Researcher: The target is a DUF7281 domain-containing protein from Pseudoalteromonas: MYSKGAKALQAAWLATKKPMIYFGDFDAKGVSIAMHEHYSSILLPSFNLVEQHATAAMLPDKQLPFIAKIQKYKVSSAFQPYLQLLCQQLKSLRQQRMQNLPLVAIFLRG

The starting design is an 83-residue minibinder: SSELDEIVALAEDLANDPNASDEEVAETAAEIMNRAIRLYRELIESGDEGEDLEILREIFSMMGVHPDDLSALRAEALERRRQ

The predicted pose of the binder on its target:
């Protein structure tokens, strides 16, 4: 009768400790947040789509400290090309440019 | 809505499956997120900011979506509505 759908779901989800999926801008700061706060995966378009749509990082001075941190992470083979795009090519993809692209969960750690 | 009911059912099925592999969990979570994002945008664009929208906000919080990123999604949907 009275439904507590999302609240009941939240309680069940936390009890099972299911993995968290990061969704935000694809840039060095965002990846650093996902790694530091123990997200298991990040929600992104496929690599080919990200490579096609990514642009030069905005405000690169503010990204450099995060790039230095994240380039040392041991990441999954699936995420490695994304990390290279951020760290080697200094490209990023803002969340609003992903809105019409299919998204997949990419494991961060291997 | 019926779409929201389906999204919640997927999440409940996932939460209640002790044998799901990490890969199965990630695939289902991505489906939940894709459908939730689409529905959230549709509700904002149509001006329907009732209980369904609140349930979606709870789902995003559960999945770890940062409030700033959710605000960006909302702002884009509102801009599309004005066009």
């Amino acid at each position: 009768m009275y439904s507590k759908g999302a609240k009941a779901l939240q309680a069940a989800w936390l009890a099972t400790k299911k993995p968290m999926i990061y969704f935000g801008d694809f840039d060095a700061k965002g990846v650093s947040i996902a790694m530091h706060e123990h997200y298991s995966s990040i929600l992104l378009p496929s690599f080919n789509l990200v490579e096609q749509h990514a642009t030069a990082a905005m405000l690169p001075d503010k990204q450099l400290p995060f790039i230095a941190k994240i380039q040392k992470y041991k990441v999954s083979s699936a995420f490695q090309p994304y990390l290279q795009l951020l760290c080697q090519q200094l490209k990023s993809l803002r969340q609003q440019r992903m809105q019409n692209l299919p998204l997949v969960a990419i494991f961060l750690r291997g | 809505s019926s779409e929201l009911d389906e999204i919640v059912a997927l999440a409940e099925d996932l939460a209640n499956d002790p044998n799901a592999s990490d890969e199965e969990v990630a695939e289902t979570a991505a489906e939940i997120m894709n459908r939730a994002i689409r529905l959230y945008r549709e509700l904002i664009e149509s001006g329907d900011e009732g209980e369904d929208l609140e349930i979606l906000r709870e789902i995003f919080s559960m999945m770890g979506v940062h409030p700033d990123d959710l605000s960006a999604l909302r702002a884009e949907a509102l801009e599309r509505r004005r066009q």

Where does it sit?

Modeller: Its four helices cover a largely hydrophobic site, including the target's helical Leu9 and Trp13, loop residues Pro19, Phe23 and Leu103, and strand residues Leu43, Val104 and Phe107, alongside polar Gln95 and Gln99. All structures and binding changes here are computed predictions, not laboratory measurements.

Researcher: Take D69S with E76D, in binder helix 4. Asp69 touches the target's Gly24 and Gln95, and Glu76 its Gln99.

Modeller: The pair is predicted to strengthen binding, and this mutant becomes the working design. Ser69 hydrogen-bonds to the target's Phe23 backbone, Asp76 meets its Gln96, and binder His66 gains contacts. A small hydroxyl may suit that backbone better than a carboxylate, though neither swap is isolated.

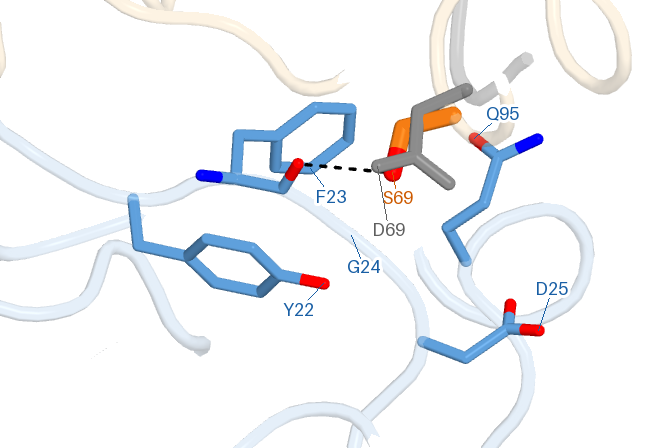
D69S near target Phe23, Gly24 and Gln95, with the old side chain gray, the new orange and target residues blue. Only one of the repeated predictions is pictured each time, with dashes for its possible hydrogen bonds; the text follows the consensus of the predictions, so the two can differ.

Researcher: What about A11F and L73S? Ala11, in helix 1, rests on target Leu9; Leu73, in helix 4, grazes target Gln95.

Modeller: It ranks lower. Phe11 still meets Leu9, Ser73 has no lasting partner, and binder Arg41 stops packing against target Gln99. The ring seems to add bulk without finding new partners.

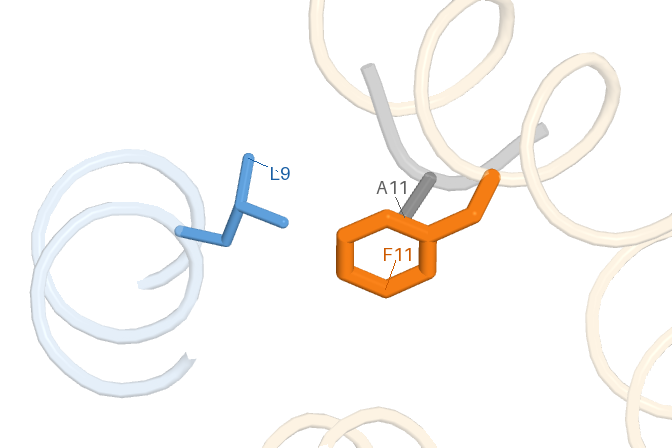
A11F beside target Leu9.

Researcher: And A29Y with N34L, in helix 2? Ala29 touches target Ile21, and Asn34 hydrogen-bonds to the target's Leu103 backbone.

Modeller: The modelled interface deteriorates, and the binder's placement becomes uncertain. Tyrosine may crowd the site, and leucine's side chain cannot make that hydrogen bond.

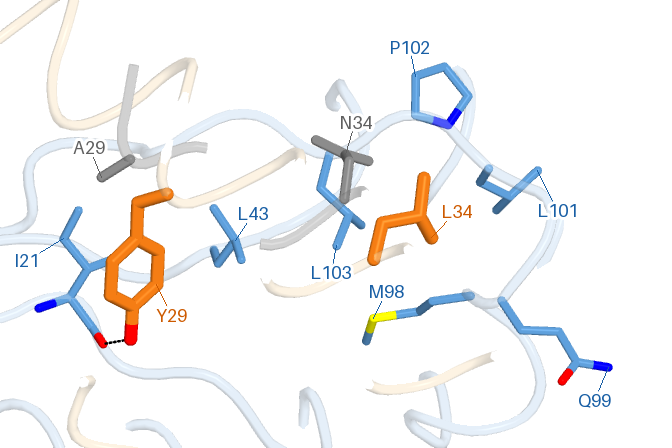
A29Y and N34L near target Ile21, Leu43 and Leu103.

Researcher: Suppose A30K comes with N34W. Ala30 sits against target Val104, and Asn34 against Leu103.

Modeller: That is predicted to bind much worse. No reliable arrangement emerges, so I can only infer that helix 2 lies too close to the target for such large residues.

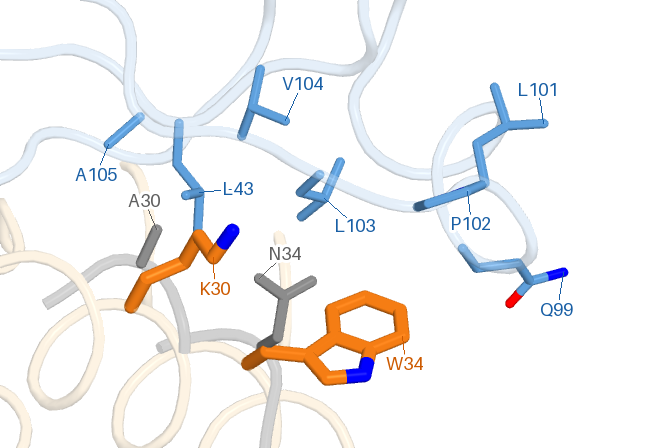
A30K and N34W near target Leu103, Val104 and Ala105.

Researcher: How about I59Y and H66L? Ile59, in helix 3, has no consistent partner; loop residue His66 touches the target's Tyr22 and Ile33.

Modeller: The mutant ranks far lower, with its docking in doubt. Tyrosine might not fit, or leucine might suit the loop poorly; I cannot separate them.

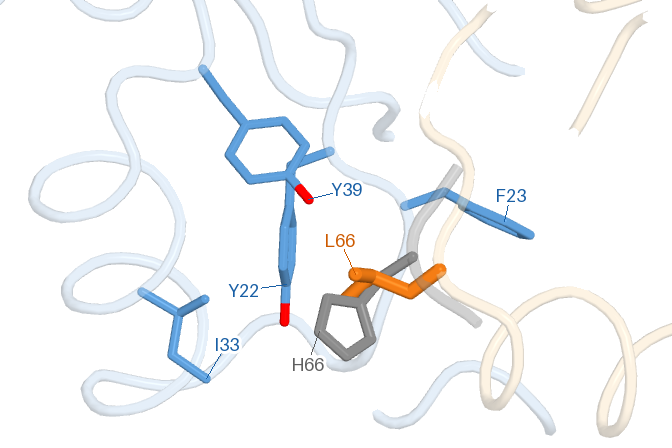
H66L near target Tyr22, Phe23, Ile33 and Tyr39.

Researcher: Consider E23Q with R80K. Glu23, in helix 2, brushes target Phe107; Arg80, in helix 4, hydrogen-bonds to target Gln99.

Modeller: Predicted binding is essentially unchanged, so the working design stays. Gln23 still brushes Phe107 and Lys80 keeps the hydrogen bond, as another long donor plausibly would.

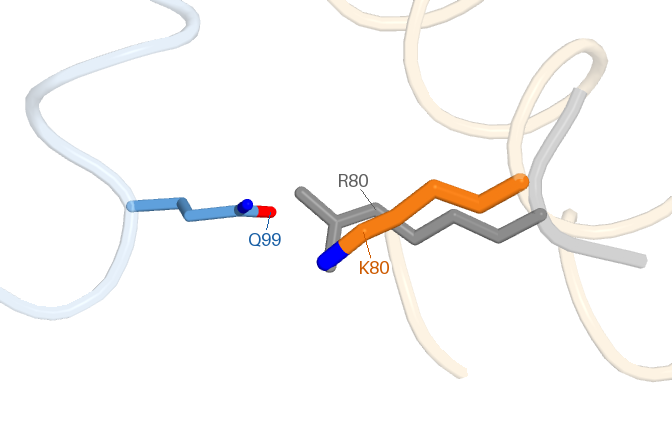
R80K beside target Gln99.

Researcher: And A9V with E23D? Ala9, in helix 1, has no regular target contact, and Glu23 only that light one with Phe107.

Modeller: It ranks about level and is not kept. Val9 finds no partner and Asp23 skims Phe107, suggesting both positions are peripheral.

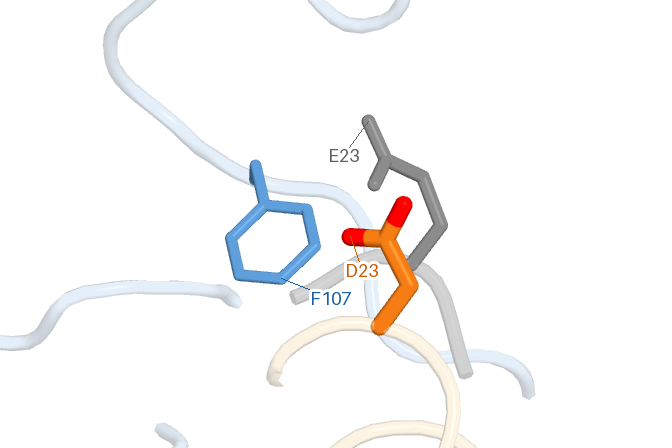
E23D beside target Phe107.

Researcher: What of M62S and H66P? Met62, in helix 3, lies against the target's Leu9, Gln10 and Trp13, and His66 against Tyr22 and Ile33.

Modeller: The modelled interface improves greatly, making this the working design. Ser62 only grazes the target's Trp13, Leu14 and Lys18, while Pro66 keeps Tyr22. The binder shifts: its Ala11 leaves target Leu9, its Ile7 arrives there, and its Leu4 reaches target Gly5 and Ala6. Removing methionine may make room for this, while proline may stiffen the loop.

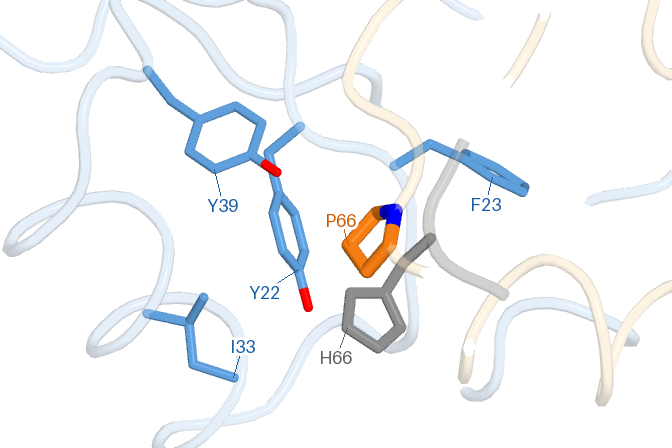
H66P near target Tyr22, Phe23, Ile33 and Tyr39.

Researcher: Then V25S with S71G? Val25, in helix 2, contacts target Pro19; Ser71, in helix 4, holds nothing steadily.

Modeller: They are predicted to weaken binding sharply. Ser25 still meets Pro19, but binder Leu4 and Ile7 lose their contacts. Serine offers less nonpolar surface, and glycine may loosen its helix.

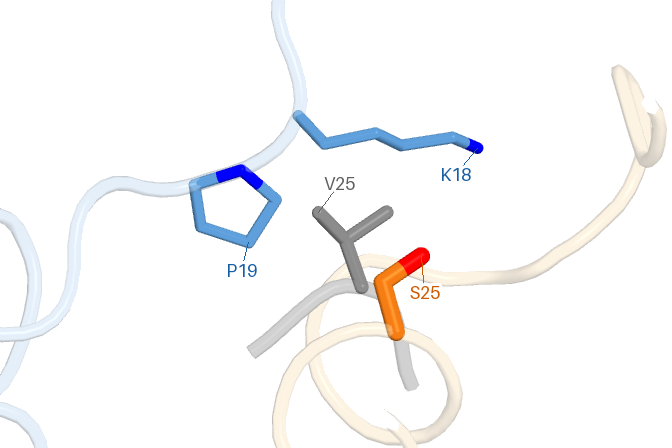
V25S beside target Lys18 and Pro19.

Researcher: How do R41L and P66I fare? Arg41, in helix 2, leans on target Gln99, and Pro66 on target Tyr22.

Modeller: This mutant ranks much lower. Leu41 hardly reaches Gln99, Ile66 retains Tyr22, and the binder moves, releasing its Leu4 and Ile7 contacts. Arginine's reach or proline's rigidity could be what is missing.

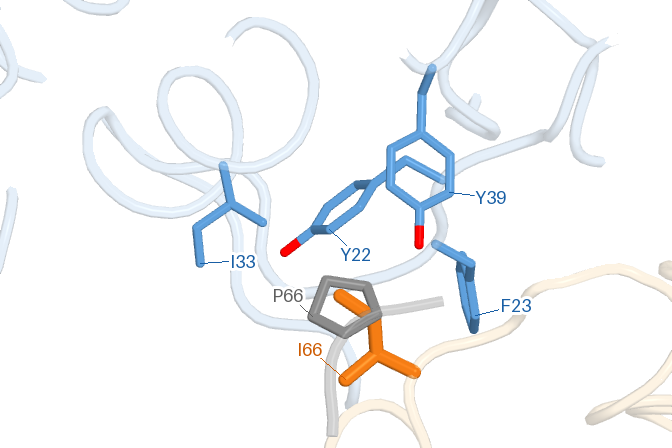
P66I near target Tyr22, Phe23, Ile33 and Tyr39.

Researcher: What about S62M with P67A? Ser62 skims the target's Trp13, Leu14 and Lys18; Pro67, in helix 4, has no stable partner.

Modeller: It is predicted to bind worse. Met62 regains target Leu9, Gln10 and Trp13, and binder Ala11 returns to Leu9 as Leu4 and Ile7 let go. That supports the idea that methionine obstructs the newer arrangement, although P67A may contribute.

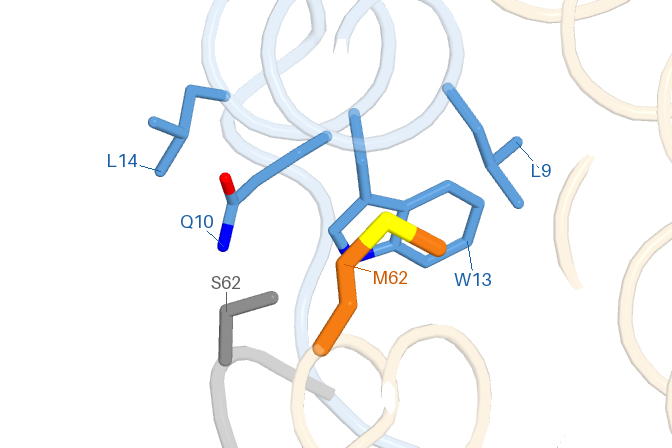
S62M near target Leu9, Gln10, Trp13 and Leu14.

Researcher: Take L4V and D52S. Leu4, in helix 1, covers the target's Gly5, Ala6 and Leu9. Asp52, in helix 3, touches target Tyr2 and hydrogen-bonds to the Ser3 backbone.

Modeller: The modelled interface deteriorates badly. The binder repositions, and neither new residue keeps a steady contact. Both are probably too short to hold the target's N-terminal end.

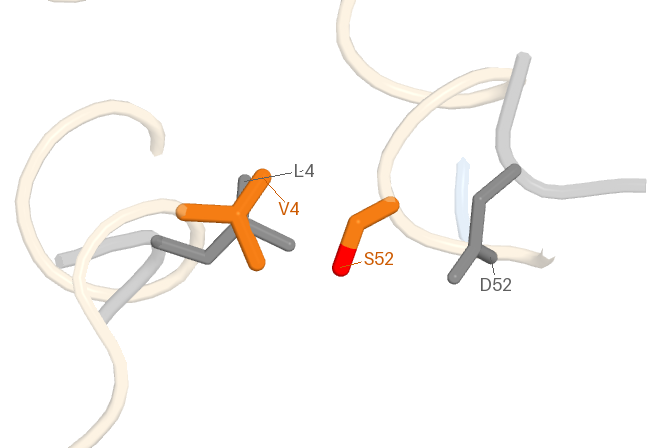
L4V and D52S, with the old binder laid onto the new pose and no target residue near enough to draw.

Researcher: And A11E with V65F? Ala11 now faces target Ala12, while loop residue Val65 lightly touches target Phe23.

Modeller: A large drop in predicted binding follows. Phe65 packs against Phe23, but Glu11 only brushes target Leu9, and binder Leu4 and Ile7 disengage. A charge likely suits this nonpolar patch poorly, though the ring could also interfere.

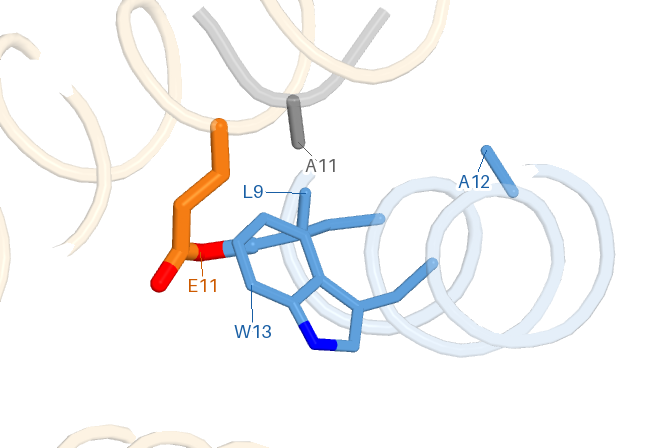
A11E near target Leu9, Ala12 and Trp13.

Researcher: Suppose A30S joins L73V. Ala30 contacts the target's Val104 and Ala105; Leu73 grazes its Phe23 and Gln95.

Modeller: The mutant ranks far lower, without a trustworthy placement. Even a small hydroxyl may be unwelcome against that nonpolar strand, and valine favors helices less than leucine does.

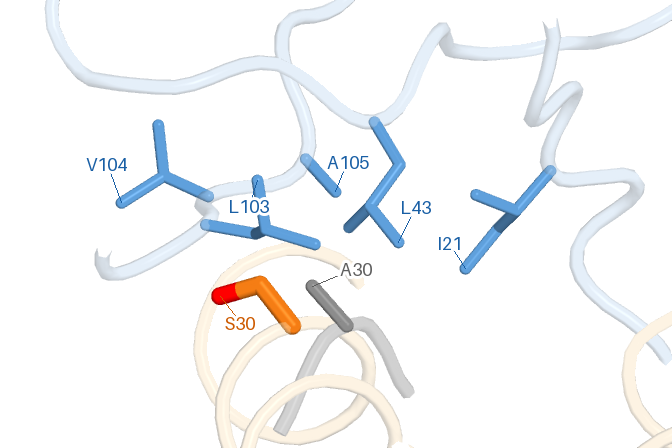
A30S near target Leu103, Val104 and Ala105.

Researcher: How about A11I with R80K? Ala11 touches target Ala12, and Arg80 hydrogen-bonds to target Gln99.

Modeller: Together they are predicted to weaken binding greatly. Ile11 has no steady partner, Lys80 touches Gln99 without the bond, and the binder shifts, losing its Leu4 and Ile7 contacts. R80K appeared harmless in an earlier setting, so isoleucine's branched bulk is the likelier cause.

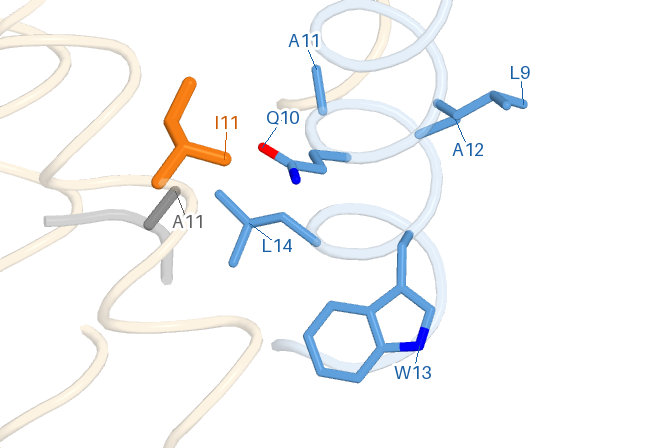
A11I near target Leu9, Ala12 and Trp13.

Researcher: And E12F with M63L? Glu12, in helix 1, brushes target Ala12; Met63, in helix 3, lies on target Trp13.

Modeller: It is predicted to bind far worse. Phe12 grazes the target's Ala8 and Leu9, and Leu63 keeps Trp13, yet the binder moves and its Leu4 and Ile7 detach. The contacts don't reveal which swap is responsible.

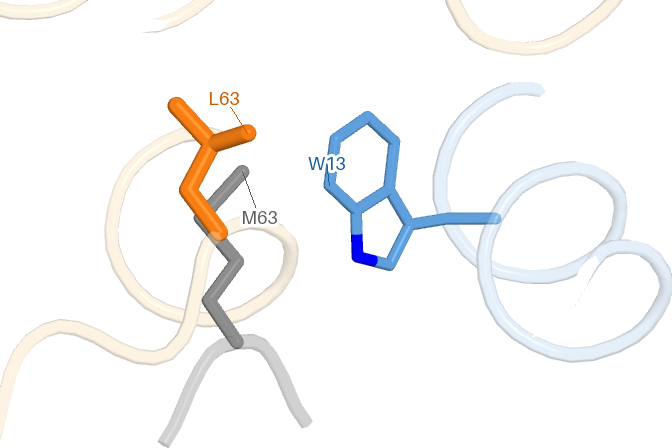
M63L beside target Trp13.

Researcher: Which design is best overall?

Modeller: The working design carrying M62S, H66P, D69S and E76D ranks far above the start, with a confidently predicted interface: SSELDEIVALAEDLANDPNASDEEVAETAAEIMNRAIRLYRELIESGDEGEDLEILREIFSSMGVPPDSLSALRADALERRRQ

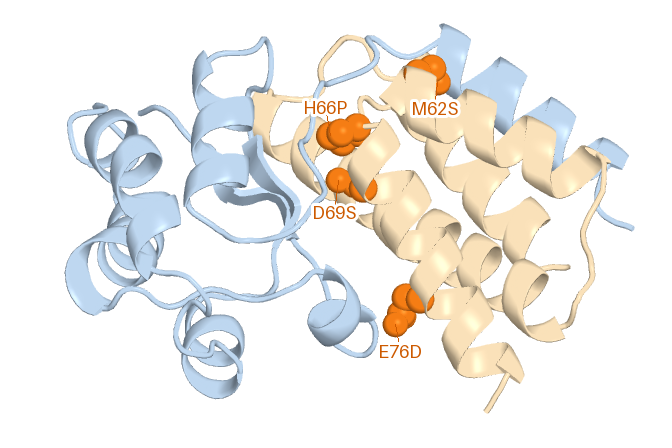
The final complex, with the target pale blue, the binder pale orange and side chains differing from the start as orange spheres.

Researcher: What does this target want from a binder?

Modeller: The predictions favor hydrophobic Leu4 and Ile7 against the target's first helix, contacts that vanish repeatedly in lower-ranking mutants, with Asp52 bonding to its Ser3 backbone. They favor alanine at binder positions 11, 29 and 30, and small serine at 62. Nonpolar Val25, Met33 and Met63 cover the target's Pro19, Leu43 and Trp13 respectively, while Asn34 meets its Leu103 and rigid Pro66 its Tyr22. On the polar side, binder Ser69 bonds to the target's Phe23 backbone, Asp76 meets its Gln96, and long Arg41 and Arg80 reach its Gln99.

The predictions argue against bulk or polarity at those alanines, large hydrophobic residues at 34, and shorter side chains at 4 and 52. Since every swap comes paired, these individual preferences remain inferences.